# Nanobody design against an SMI1/KNR4 family protein

The target was an SMI1/KNR4 family protein from Actinomycetes.

Target sequence: MTTPNTDPAARIREIFAGAVSDGLRADSVRGASDAEIDGWAAEQGARAVPEAVREVLRLIGRDHGLWLAGSSLGVGAVQRDAKNHLLATLTTMNDPLEDPEGALVLVEHQSYTFHVVDGAKTDLPDPPVWLVTEGEGAEEQWESVSSWFRAITPDVARYRERLEVMQELGRRRIPDWAQYIEPR

Starting nanobody, numbered sequentially along the chain: QVQLQESGGGLVQAGGSLRLSCAASGNIISNKPVGWYRQAPGKEREFVASISALGSTYYADSVKGRFTISRDNAKNTVYLQMNSLKPEDTAVYYCAVPRRYVGGFEEEYYYWGQGTQVTVSS

All structures and binding effects here were computed, not measured experimentally.

## The CDR3 tip and CDR1

Trial 1 made Y101->T/G104->A/F105->Y in CDR3. Y101 had rested on target L68 and H109, the G104 backbone had hydrogen-bonded to target Y159, and F105 had lain against target R158, Y159, R162 and W177. Predicted affinity following these edits turned out lower. No reliable bound structure emerged, and no single edit could be blamed.

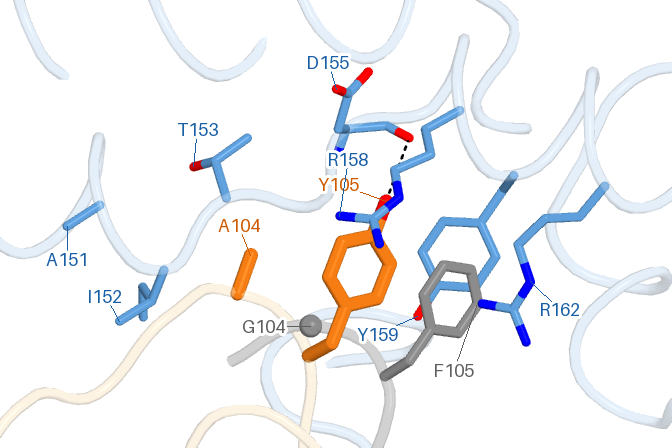
F105->Y and G104->A near target R158, Y159 and R162, with old side chains gray, new ones orange and target residues blue. Dashes in these pictures mark polar contacts in a single prediction; the text counts only contacts that most of the models share.

Trial 2 made K32->Y in CDR1, where the lysine had touched target G135 and formed a salt bridge with target E136. Introducing it greatly raised predicted affinity, giving a new best design so far. Y32 lay against target G135 and hydrogen-bonded to its backbone, while CDR2 gained contacts with target Q110, S111 and T92. A ring covering the exposed glycine probably seated the binder better than a flexible lysine.

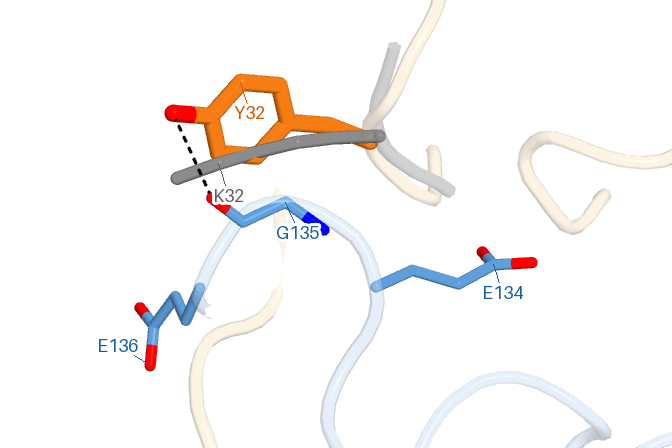
K32->Y beside target E134, G135 and E136.

Trial 3 made N31->I in CDR1, at a residue sharing a backbone hydrogen bond with target G135. With this edit, modelled binding weakened. The isoleucine only grazed the target, and the binder's R99 lost its salt bridge to target E136. A branched side chain may have distorted the loop.

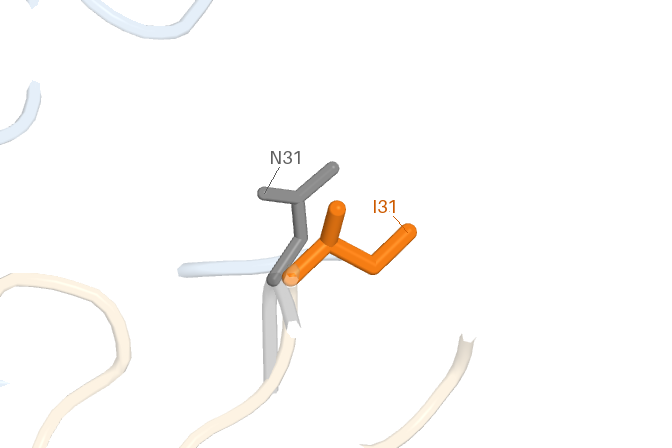
N31->I, with no target residue near enough to be drawn.

## CDR2 and neighboring CDR1

Trial 4 made A53->F in CDR2. The alanine had touched target E134 and hydrogen-bonded to it through the backbone. The predicted effect on binding was strongly unfavorable. F53 kept both contacts and also reached target T92, so the contacts did not explain the loss. The ring may have been too bulky.

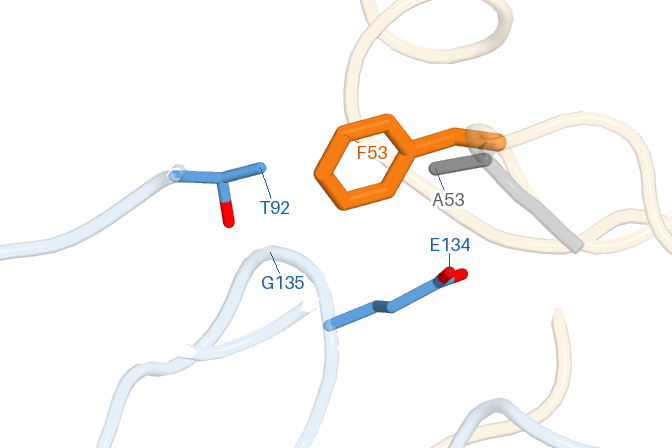
A53->F near target T92, E134 and G135.

Trial 5 made S52->Q/A53->R/L54->I. These CDR2 residues had touched target S111, E134 and the A88/T92 helix surface, respectively. Due to these edits, the modelled interaction was severely undermined. No dependable pose was found, perhaps because longer side chains at 52 and 53 crowded the loop.

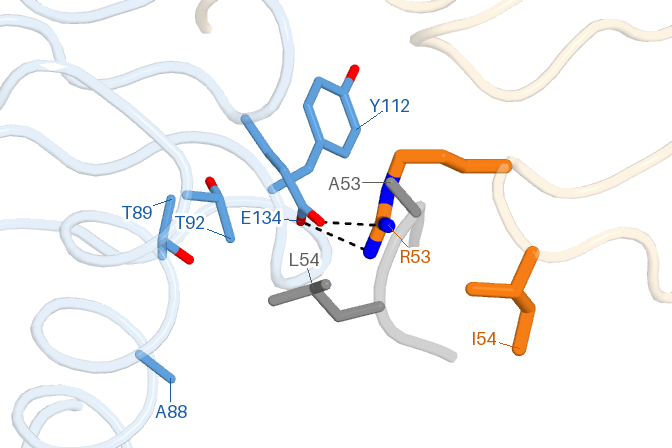
A53->R and L54->I near target A88, T92 and E134.

Trial 6 made S50->Y, replacing a CDR2 serine hydrogen-bonded to target Q110. Computed affinity afterward was far lower, and the binder could not be placed with confidence. Tyrosine also has a hydroxyl, but its ring probably did not fit where serine had.

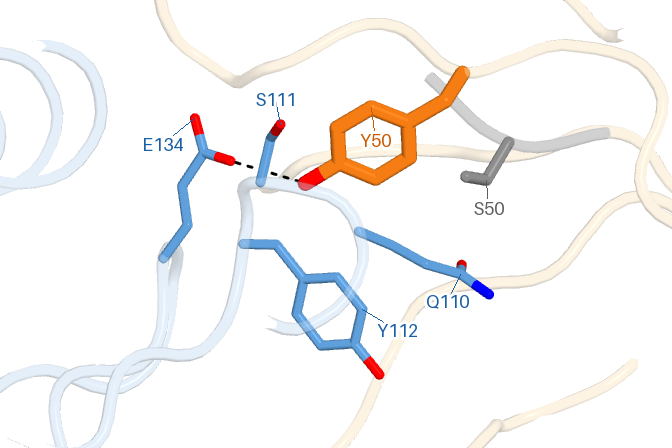
S50->Y near target Q110, S111 and Y112.

Trial 7 made Y32->D in CDR1, removing the ring that lay on target G135 and bonded to its backbone. Introducing the aspartate sharply lowered predicted affinity. The complex had no settled structure. The short acid probably could not cover the glycine and was repelled by target E134 and E136.

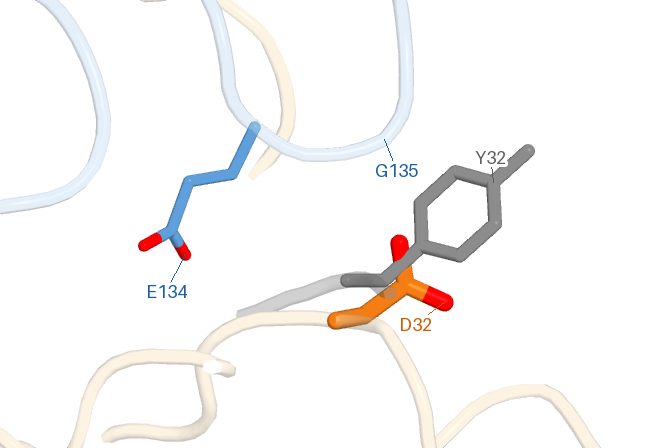
Y32->D beside target E134 and G135.

## CDR3 and the flanking loops

Trial 8 made Y101->T alone. This CDR3 tyrosine had nestled against target L68, H109 and T113, bonded to the target A69 backbone, and used its own backbone to bond to target H115. With threonine, modelled binding weakened greatly. No trustworthy pose remained, suggesting that the site needed a large side chain to fill it.

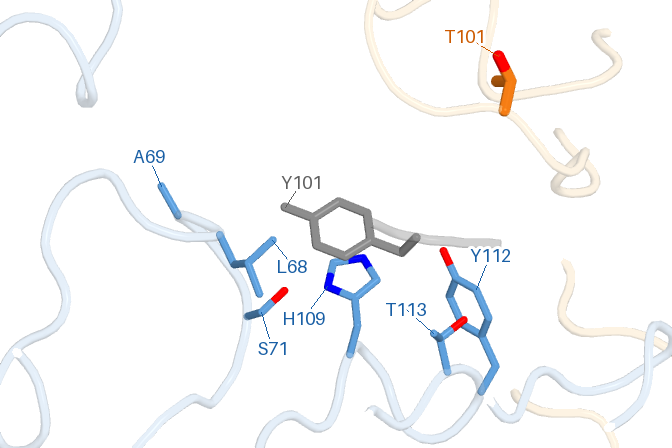
Y101->T laid onto the earlier design's pose, near target L68, H109 and T113.

Trial 9 made Y101->W, replacing the same ring between target L68 and H109. The predicted effect on binding was about neutral, and the edit was not kept. W101 retained those contacts and the bond to target H115, and touched target S71 and Y112, but lacked the A69 bond. An aromatic ring seemed to matter more than the hydroxyl.

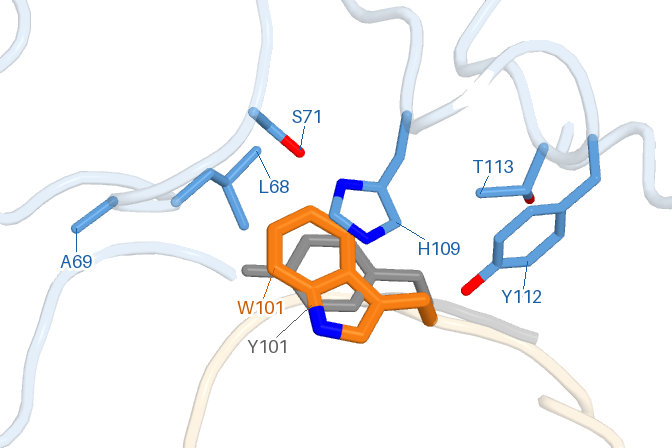
Y101->W among target L68, S71, H109 and Y112.

Trial 10 made L54->Y/R100->D/Y110->A. L54 in CDR2 had touched target A88 and T92. In CDR3, R100 had touched target L131, paired with target E139 and hydrogen-bonded to target Q141, while Y110 had brushed target Y112. Due to these edits, the predicted interaction was badly undermined. Y54 kept the helix contacts and A110 made no lasting ones. D100 bonded to target T133 but lost E139 and Q141. Reversing the charge near a glutamate was a plausible cause, though it was not tested alone.

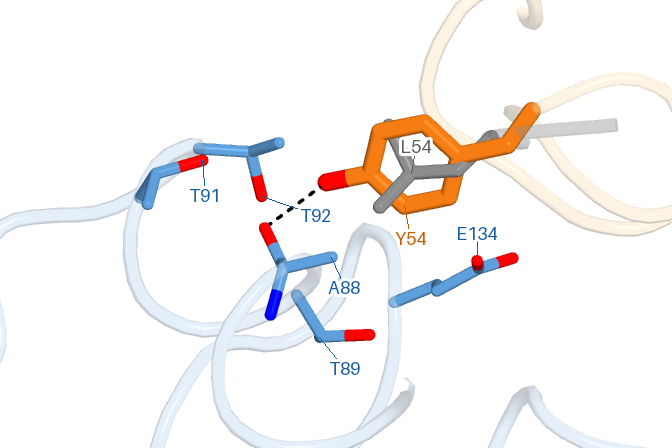
L54->Y near target A88, T89 and T92.

Trial 11 made P33->E/A53->V/E108->S, one edit in each CDR. P33 had touched target Y112, A53 had met target E134, and the binder's E108 had paired with target R158. Predicted affinity following these edits was much lower. The binder had no clear placement. An added acid near target E134, crowding at 53 and a removed salt bridge could each have contributed.

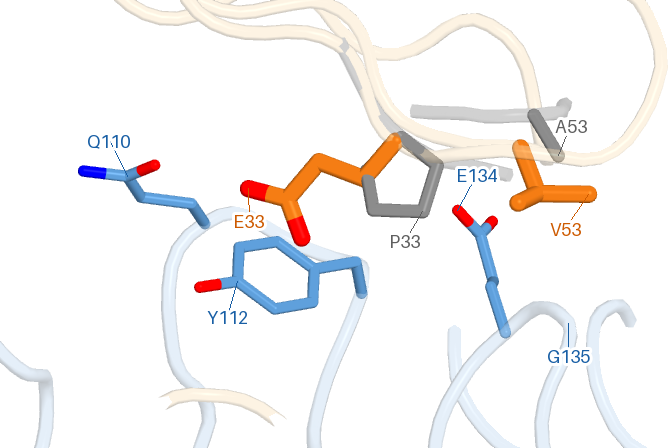
P33->E and A53->V laid onto the earlier design's pose, near target Y112 and E134.

Trial 12 made G104->P at a CDR3 glycine that only skimmed target Y159. Introducing the proline raised predicted affinity, and this became the best design so far. P104 touched Y159 just as lightly, and the binder's R100 and E108 lost their links to target Q141 and R158. The contacts did not account for the gain, but proline may have stiffened the loop in a suitable shape.

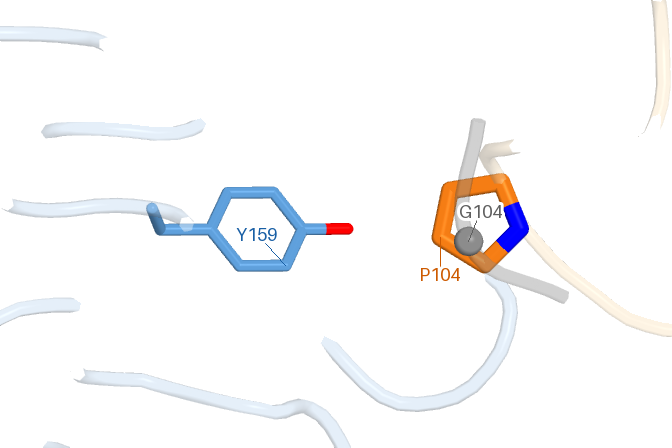
G104->P beside target Y159.

Trial 13 made P33->A/P98->L/Y101->F. P33 in CDR1 and P98 in CDR3 had both touched target Y112, with P33 also reaching target E134. Y101 had sat against target L68, H109 and T113. With these edits, modelled binding improved, and all three were carried forward. A33 and L98 stayed on target Y112, F101 added target S71, and the binder's R99 backbone gained a bond to target Y112. Replacing the prolines may have let the loops settle, but no edit could be credited separately.

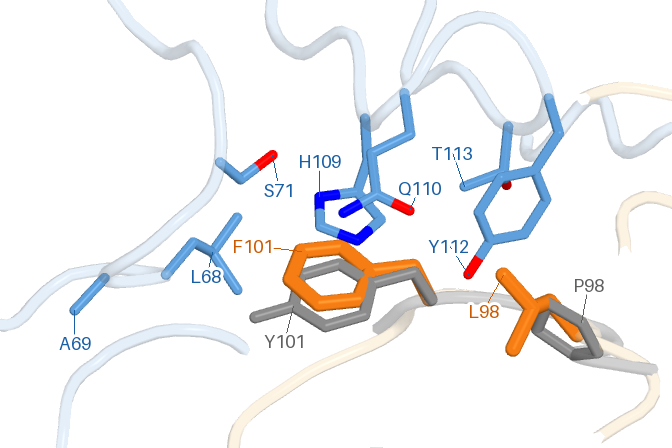
Y101->F and P98->L near target L68, S71, H109 and Y112.

## The interface rim and the target's R158–R162 helix

Trial 14 made Y32->W/Y58->F/G103->S, one edit in each CDR. Y32 had hydrogen-bonded to the target G135 backbone, Y58 had bonded to target S111, and G103 had grazed target L68. The computed effect on binding was unfavorable. Both new rings still touched the target but made neither hydrogen bond, and S103 remained marginal. The missing hydroxyls were a likely, though unisolated, cause.

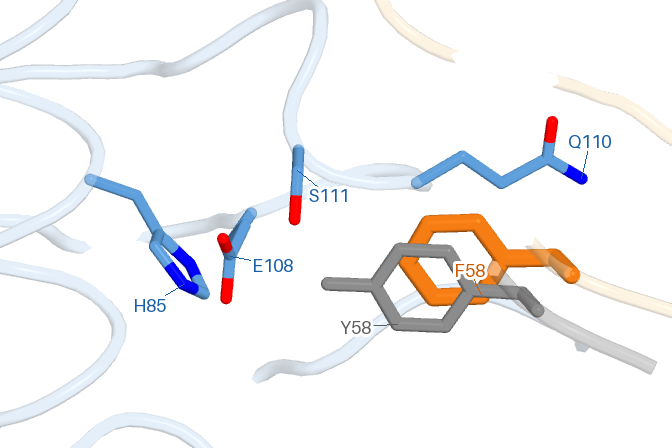
Y58->F near target Q110 and S111.

Trial 15 made F105->Y alone, at the CDR3 ring lying against target R158, Y159 and R162. Due to this edit, the modelled interaction was undermined. Y105 held no stable contact, and neighboring P104 left target Y159. The site probably had no room or partner for the hydroxyl.

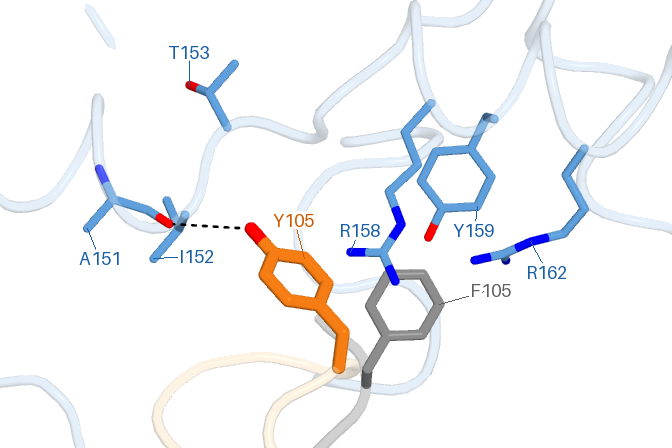
F105->Y near target I152, R158, Y159 and R162.

Trial 16 made Y110->R, replacing a CDR3 tyrosine hydrogen-bonded to target Y112. Predicted affinity following the edit turned out lower. R110 formed a salt bridge with target E136, but both this position and the binder's R99 backbone lost their bonds to target Y112. The new charge pair apparently did not compensate.

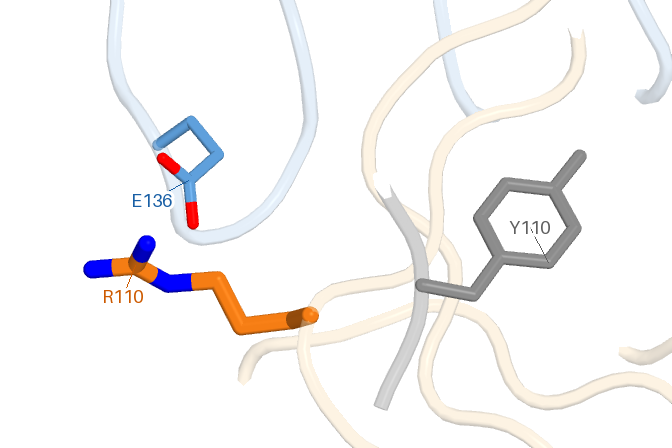
Y110->R near target E136, with the old binder laid onto the new pose.

Trial 17 made L54->I/Y58->K/R99->K. In CDR2, L54 had met target A88 and E134, and Y58 had lain on target Q110 and S111, bonding to the latter. R99 in CDR3 had bonded to target Y112 and paired with target E136. Introducing these edits greatly lowered predicted affinity. I54 kept its contacts, K58 traded target S111 for S72, and K99 scarcely reached the target. The binder's N31 also lost its bond to target G135. Lysine probably could not stand in for the ring at 58 or the arginine at 99, although their effects were not separated.

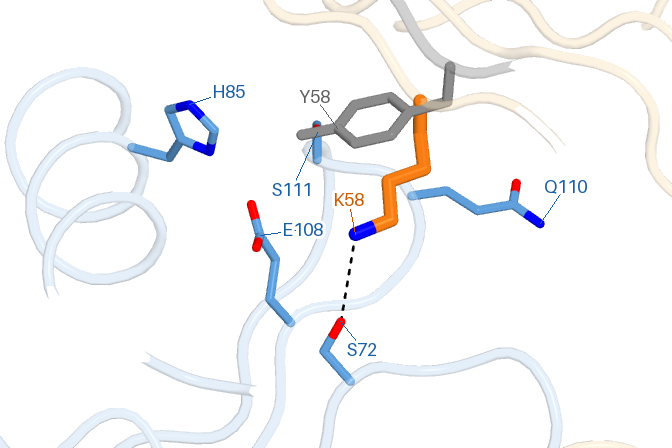
Y58->K near target S72, Q110 and S111.

## What the target favors

The best design overall came from trial 13. It carried K32->Y/P33->A/P98->L/Y101->F/G104->P and was predicted to bind far better than the start.

Final sequence: QVQLQESGGGLVQAGGSLRLSCAASGNIISNYAVGWYRQAPGKEREFVASISALGSTYYADSVKGRFTISRDNAKNTVYLQMNSLKPEDTAVYYCAVLRRFVGPFEEEYYYWGQGTQVTVSS

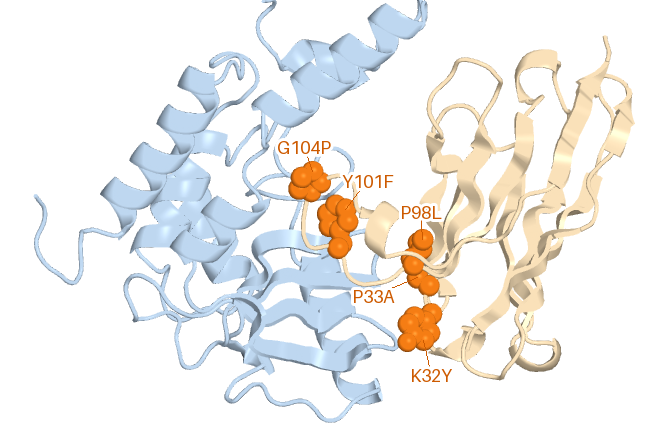
The final complex, with the target pale blue, the binder pale orange and side chains that differ from the start as orange spheres.

The predictions favored three aromatic anchors on the binder: tyrosine at 32 over target G135, an aromatic ring at 101 against target L68 and H109, and phenylalanine at 105 on the target's R158–R162 helix. They also favored proline at 104, small residues at 50 and 53, and N31 and Y110 left in place. Grouped edits gave weaker support for A33, L98 and Y58, and for arginines at 99 and 100 facing target E136 and E139.

The edits to avoid were those adding bulk at 50 or 53, shrinking 101, adding a hydroxyl at 105, or placing an acid at 32 beside the target's acidic loop. An extra salt bridge did not by itself improve predicted binding.